Student: The target is DNA topoisomerase IV subunit A from Flavobacterium: MLKYLVTFFLIASSIAFSQDLDCTDFRTGEFRYTDPNLSGIIVIRTEKLQIERYEETGEEVHLYIDWISECEYTLTYKKIINPSTKRLKKNMTGKEMPVKILKIEGNVMTYFTKFEGMELTGDLQKILDN

The starting nanobody, numbered sequentially, is: QVQLVESGGGSVQAGGSLRLSCAASGNFRSLDMVGWFRQGPGKEREGVASIFTRGGRSYYTDSVKGRFTISQDNAKNTIYLQMNSLKPEDTAMYFCAGGSFSHWLILAAYFYEYWGRGTQVTVSS

A model of the two together, with the target as the first chain:
Amino acid sequence: MLKYLVTFFLIASSIAFSQDLDCTDFRTGEFRYTDPNLSGIIVIRTEKLQIERYEETGEEVHLYIDWISECEYTLTYKKIINPSTKRLKKNMTGKEMPVKILKIEGNVMTYFTKFEGMELTGDLQKILDN
Amino acid sequence: QVQLVESGGGSVQAGGSLRLSCAASGNFRSLDMVGWFRQGPGKEREGVASIFTRGGRSYYTDSVKGRFTISQDNAKNTIYLQMNSLKPEDTAMYFCAGGSFSHWLILAAYFYEYWGRGTQVTVSS
């Protein structure tokens, strides 16, 4: 009886702790989007950059990443490497795209962003064996 | 080169429906994403809906979810925006836009390379 009550409290404590998100493990590393339409992209985070490499073309989008709290950051356009198409470079100036991490489940973070009227929620999975 | 032409705008009573069309001159599937944007009087341009031209995943701003549907017809080289349960707040010039893939087309309208001239939608109360 008492052992099951202690186990239940540990489970409840885990649930309560997940409401105070710890995003430290997601601040750097390698990631993939879980959306099948984005499956060809590897995401590389360093302390100052997020690099999105398109494996099919070799194109890389480089963004400044700036963490404004433990689980909130901004992305700001920096440059494109090996562009696979001609892109307009007008209006690619550095507006900050805010991103908030809503939850973490194992190696997957759920993010929310709103930028210029578009809102989206998605999942980014950390790659553990790289 | 891709040209985008919107049609289907007009005036409608609140609660009504309209369907916007975006016809592409050329293969719209050479674009990775097509989106609808709108600009109301005295407001900044905002995203409404977007769709991947391959795979068909769509995205919506919160204010239109459940009311608007973006879709594509590959045979007609056309993207549609079905607008139901229209509100006066939906009054705006609506623009079709297209871009070659960057993940940031979902997040940043600045990466859209091609723009239509717009079609007016007016919703009266």

Tutor: Every verdict on binding here is computed from predicted structures, with nothing measured.

Student: Does F52Y push the binder's affinity up or down?

Tutor: Up, in the prediction, so this mutant becomes the reference. In CDR2, Tyr52 lies against target Asn37 and Leu38, as phenylalanine did. The gain may be indirect: binder His103 and Trp104 gain hydrogen bonds to target Glu52 and Tyr33, respectively, although other contacts are lost.

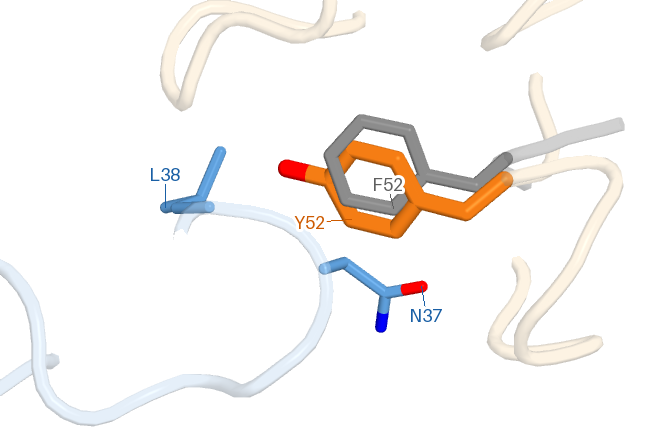
F52Y beside target Asn37 and Leu38, with the old side chain gray, the new one orange and target residues blue. These views use one predicted model apiece and draw its polar contacts as dashes; the text follows the consensus of the predictions, so the two can differ.

Student: How do S102D and I106V change binding?

Tutor: They sharply erode predicted binding, leaving no reliable pose. In the reference's CDR3, Ser102 hydrogen-bonds to the backbone of target Asn37, and Ile106 grazes target Met118. Added negative charge may be unwelcome, but the edits cannot be separated.

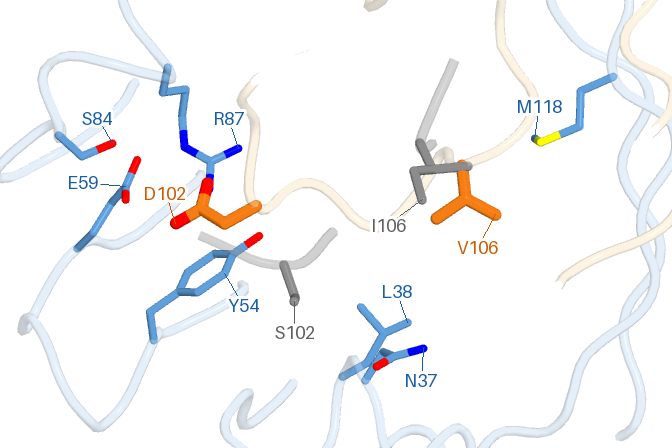
S102D and I106V, with target Asn37, Glu59 and Met118.

Student: Does the H103N, F111E mutant bind more tightly or more loosely?

Tutor: Far more loosely, by prediction, with no convincing placement. In CDR3, His103 was hydrogen-bonded to target Glu52, while Phe111 brushed target Val61 and Arg87. Losing either ring could matter.

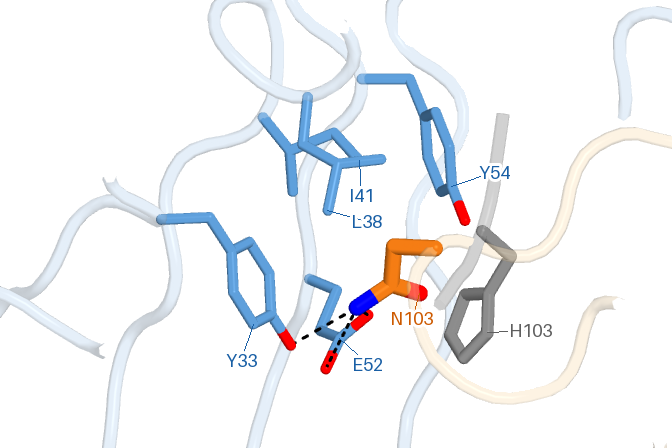
H103N among target Tyr33, Glu52 and Tyr54.

Student: Is the binder worse after Y52S, A108H and F111M?

Tutor: Yes, it is predicted to bind far worse, and its pose is uncertain. Ala108 in CDR3 only skimmed target Phe115 and Glu116, and binder Phe111 made light contact too. Removing the ring that met target Asn37 and Leu38 is one possible cause.

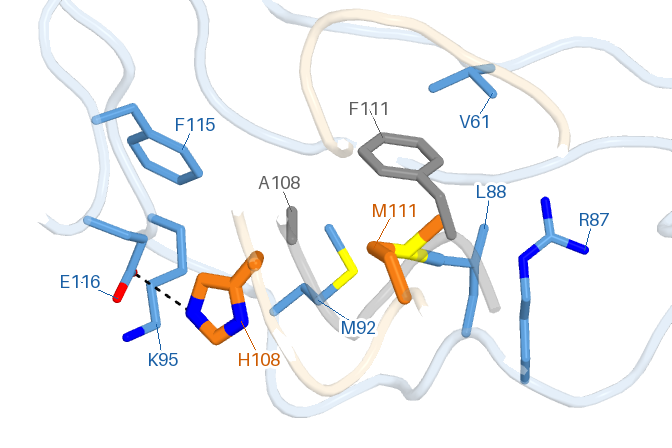
A108H and F111M, with target Val61, Arg87, Phe115 and Glu116.

Student: Do H103N, W104F and Y110H make a better or a worse binder?

Tutor: A worse one, as modelled. Asn103 hydrogen-bonds to target Tyr54 instead of Glu52. Phe104 lacks tryptophan's ring nitrogen and loses the hydrogen bonds to target Tyr33 and Glu52. His110 keeps target Met92 but gives up Tyr77, Ile80 and Arg87. The smaller side chains probably fill the site less well.

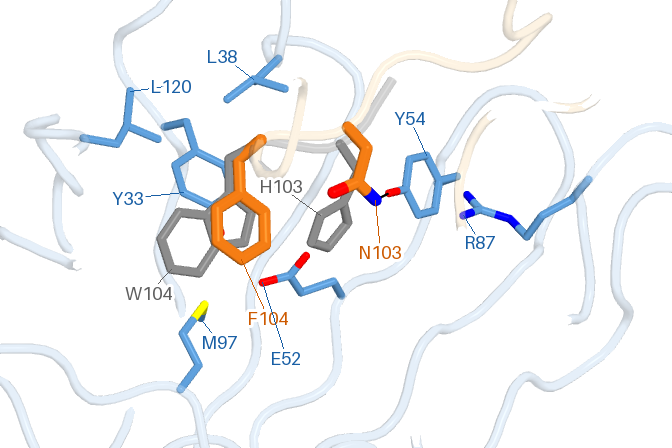
W104F and H103N, with target Tyr33, Glu52, Tyr54 and Met97.

Student: Are W104I, Y110A and F111W bad news for binding?

Tutor: Yes, predicted binding falls and the pose shifts. Of tryptophan's target partners, Ile104 retains only Leu75, losing Tyr33, Glu52, Tyr111 and Thr113. Trp111 takes over target Tyr77, Ile80 and Arg87, which Ala110 no longer reaches, but apparently cannot compensate.

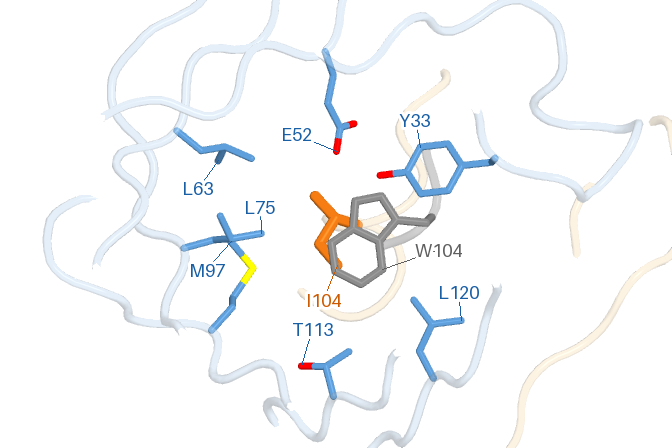
W104I among target Tyr33, Glu52, Leu75 and Thr113.

Student: Do F101L, H103S and E113A move affinity up or down?

Tutor: Far down, the prediction says, with no dependable pose. These CDR3 edits remove the ring against target Tyr54, the histidine bonded to target Glu52, and the glutamate beside target Ser84 and Arg87. Any of them could contribute.

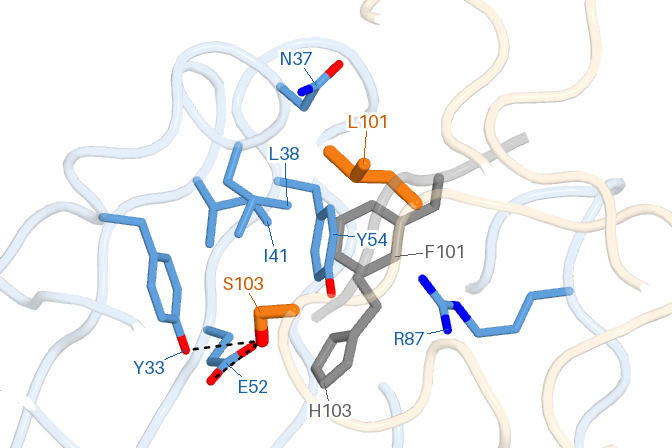
H103S and F101L, with target Leu38, Glu52 and Tyr54.

Student: What do F101I, L105F and L107F do to binding?

Tutor: They leave predicted binding about as is, so the reference stays. Ile101 keeps target Tyr54 and adds Glu59 and Val61. Phe105 keeps target Met97 and adds Leu63 and Phe115, while Phe107 meets target Met118 as leucine did. These hydrophobic swaps seem tolerated together, but extra contacts bring no clear gain.

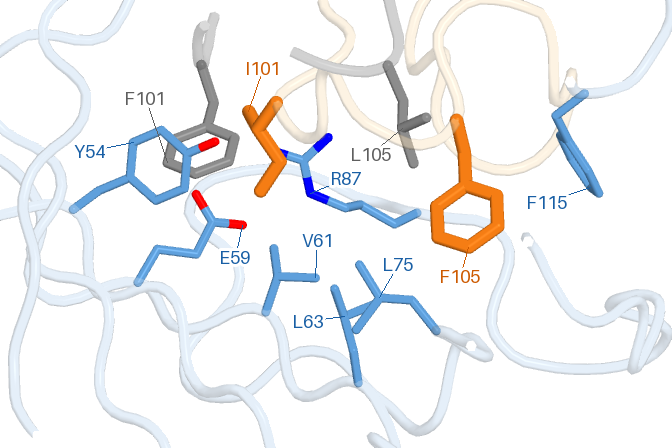
L105F and F101I, with target Tyr54, Val61, Leu63 and Phe115.

Student: With D32E, G55A and S102Y, is binding tighter or looser?

Tutor: Tighter, by prediction, and all three edits join the reference. The pose shifts, and position 102 trades its bond to the backbone of target Asn37 for a ring against target Tyr54, Glu59, Val61 and Ile80, plus a hydrogen bond to Glu59. Ala55 in CDR2 settles against target Asn37. Glu32 in CDR1 loses aspartate's bond to target Tyr54 and sits near the like-charged Glu56, which gains a salt bridge with binder Arg54. Tyr102 plausibly drives the gain, though it is not isolated.

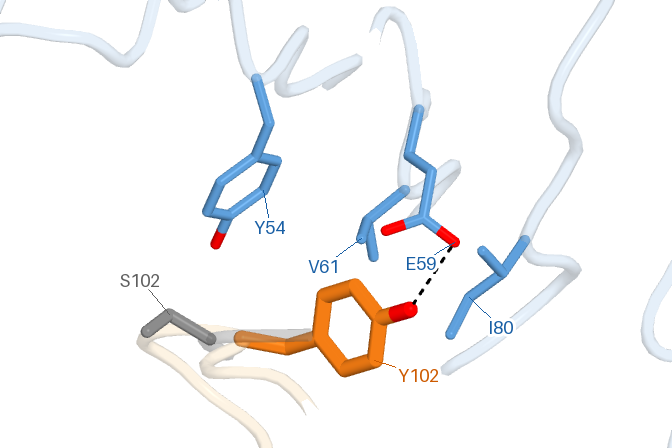
S102Y, with the old binder laid onto the new pose, beside target Tyr54, Glu59, Val61 and Ile80.

Student: Is the R57K, Y102D mutant worse than this reference?

Tutor: Yes, far worse in the prediction, with a shifted pose. Lys57 in CDR2 preserves the salt bridge to target Asp35. Asp102 bonds with target Tyr77 and Arg87 but abandons the patch tyrosine covered, suggesting that polar links cannot replace that ring.

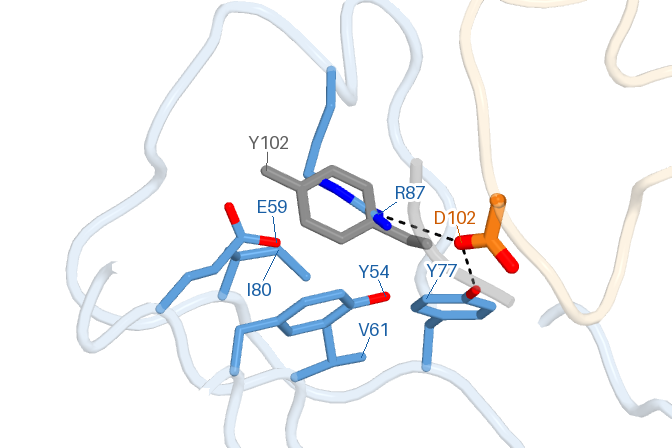
Y102D, with target Tyr54, Glu59, Tyr77 and Arg87.

Student: Does H103S alone make a better or a worse binder?

Tutor: A far worse one, as computed, with no credible pose. In the reference, His103 nestles against target Tyr33 and Leu38 and hydrogen-bonds to target Tyr111, with a backbone bond to Tyr54. Serine is probably too short to provide both packing and polar reach.

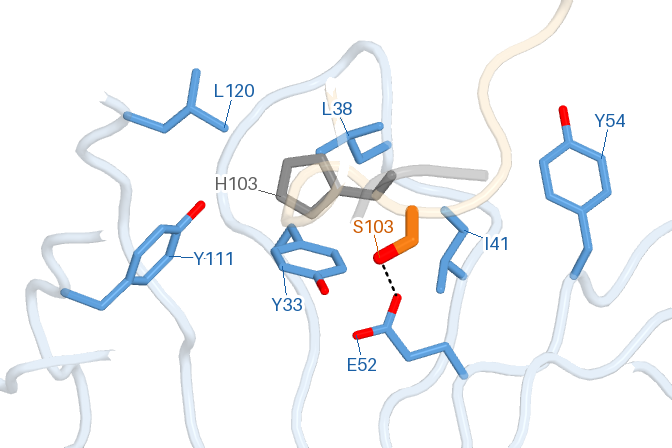
H103S among target Tyr33, Leu38, Tyr54 and Tyr111.

Student: Are W104Y and Y110E bad news?

Tutor: No, they are good news for predicted binding, and both enter the reference. Tyr104 loses tryptophan's hydrogen bond to target Glu52 but keeps the one to Tyr33, and still contacts target Leu75, Met97, Tyr111 and Thr113. A ring with a polar group seems to suit this partly polar pocket. Position 110 leaves target Met92 and lies near the like-charged Glu116, which hardly explains a gain. Elsewhere, binder Thr61 gains a bond to the backbone of target Gly117, which may help.

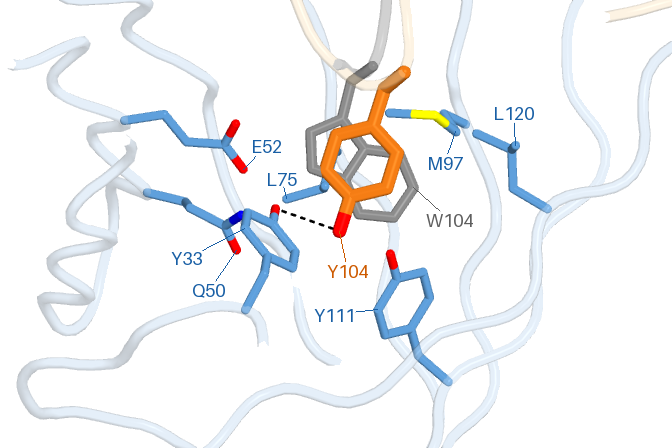
W104Y among target Tyr33, Glu52, Leu75, Met97 and Tyr111.

Student: Do A55H and E113D send affinity up or down?

Tutor: Steeply down, as predicted. His55 engages target Pro36 and Asn37, where alanine only grazed Asn37, and position 113 goes from no stable contact to brushing target Arg87. However, the pose shifts and binder Tyr102 loses its hydrogen bond to target Glu59, so local gains may cost a better fit elsewhere.

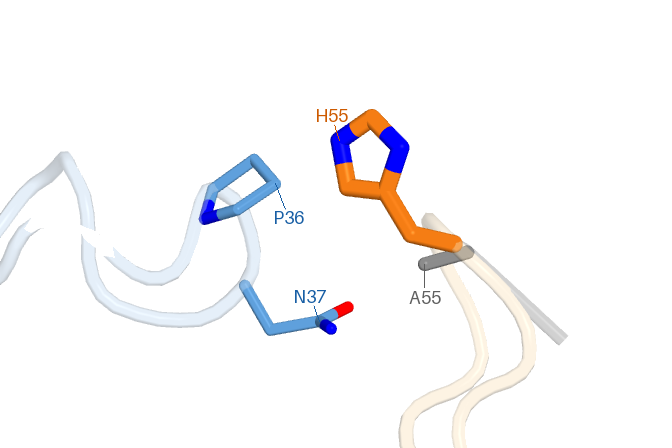
A55H, with the old binder laid onto the new pose, beside target Pro36 and Asn37.

Student: How do Y102A, I106V and F111K affect binding?

Tutor: They severely erode modelled binding, and no trustworthy pose emerges. The edits remove Tyr102's ring and its bonds to target Glu59 and Lys89, shorten the side chain against target Met118, and put a charge where Phe111 met target Tyr77, Ile80 and Thr93. The lost rings are likely suspects.

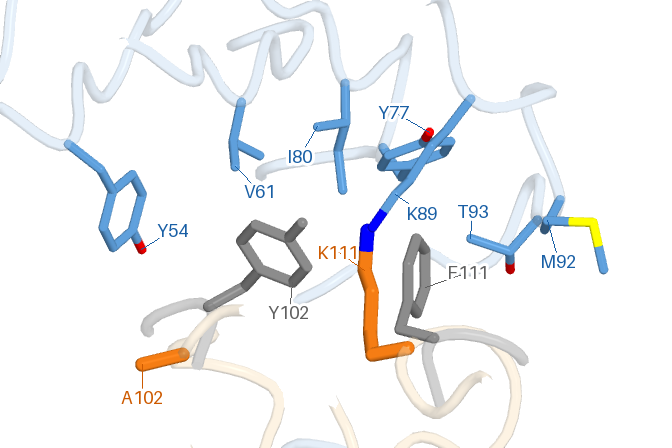
Y102A and F111K, with the mutant laid onto the earlier pose, beside target Tyr54, Tyr77, Ile80 and Lys89.

Student: Does the A55H, F111K mutant hold more tightly or more loosely?

Tutor: Much more loosely, in the prediction. His55 rests against target Asn37, while Lys111 leaves target Tyr77, Ile80 and Thr93 for Met92. Lost aromatic packing could explain it, but both edits also occur in other poor mutants, so neither takes sole blame.

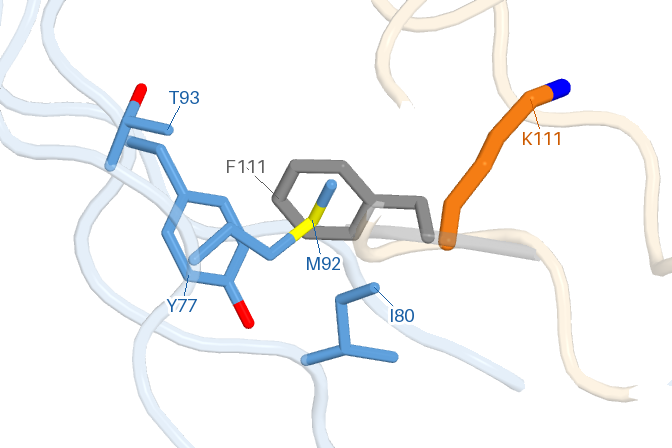
F111K, with target Tyr77, Ile80, Met92 and Thr93.

Student: Which design is best overall?

Tutor: The one carrying D32E, F52Y, G55A, S102Y, W104Y and Y110E. It is predicted to bind far better than the start, with moderate confidence in its interface: QVQLVESGGGSVQAGGSLRLSCAASGNFRSLEMVGWFRQGPGKEREGVASIYTRAGRSYYTDSVKGRFTISQDNAKNTIYLQMNSLKPEDTAMYFCAGGSFYHYLILAAEFYEYWGRGTQVTVSS

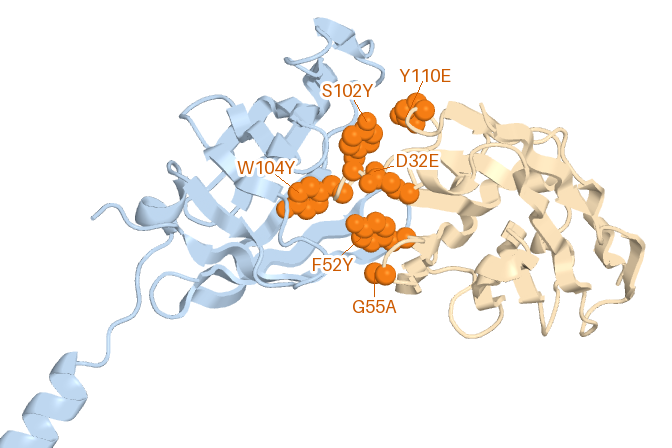
The final complex, with the target pale blue, the binder pale orange and side chains that differ from the start as orange spheres.

Student: What does this target want from a binder?

Tutor: The predictions favor a ring-rich CDR3. Tyr102 covers target Tyr54, Val61 and Ile80 while bonding to Glu59 and Lys89. His103, supported by a single-edit comparison, fits against target Tyr33 and Leu38. Position 104 seems to need a hydrogen-bonding aromatic, tyrosine or tryptophan, and Phe111 suits target Tyr77 and Ile80.

Around that core, they favor tyrosine at binder position 52 and accept hydrophobic side chains at 101, 106 and 107, while binder Arg54 and Arg57 pair with target Glu56 and Asp35. They argue against serine at binder position 103 and, less certainly because those edits come in combinations, against aspartate or alanine at 102, purely hydrophobic residues at 104, charge at 111 and histidine at 55.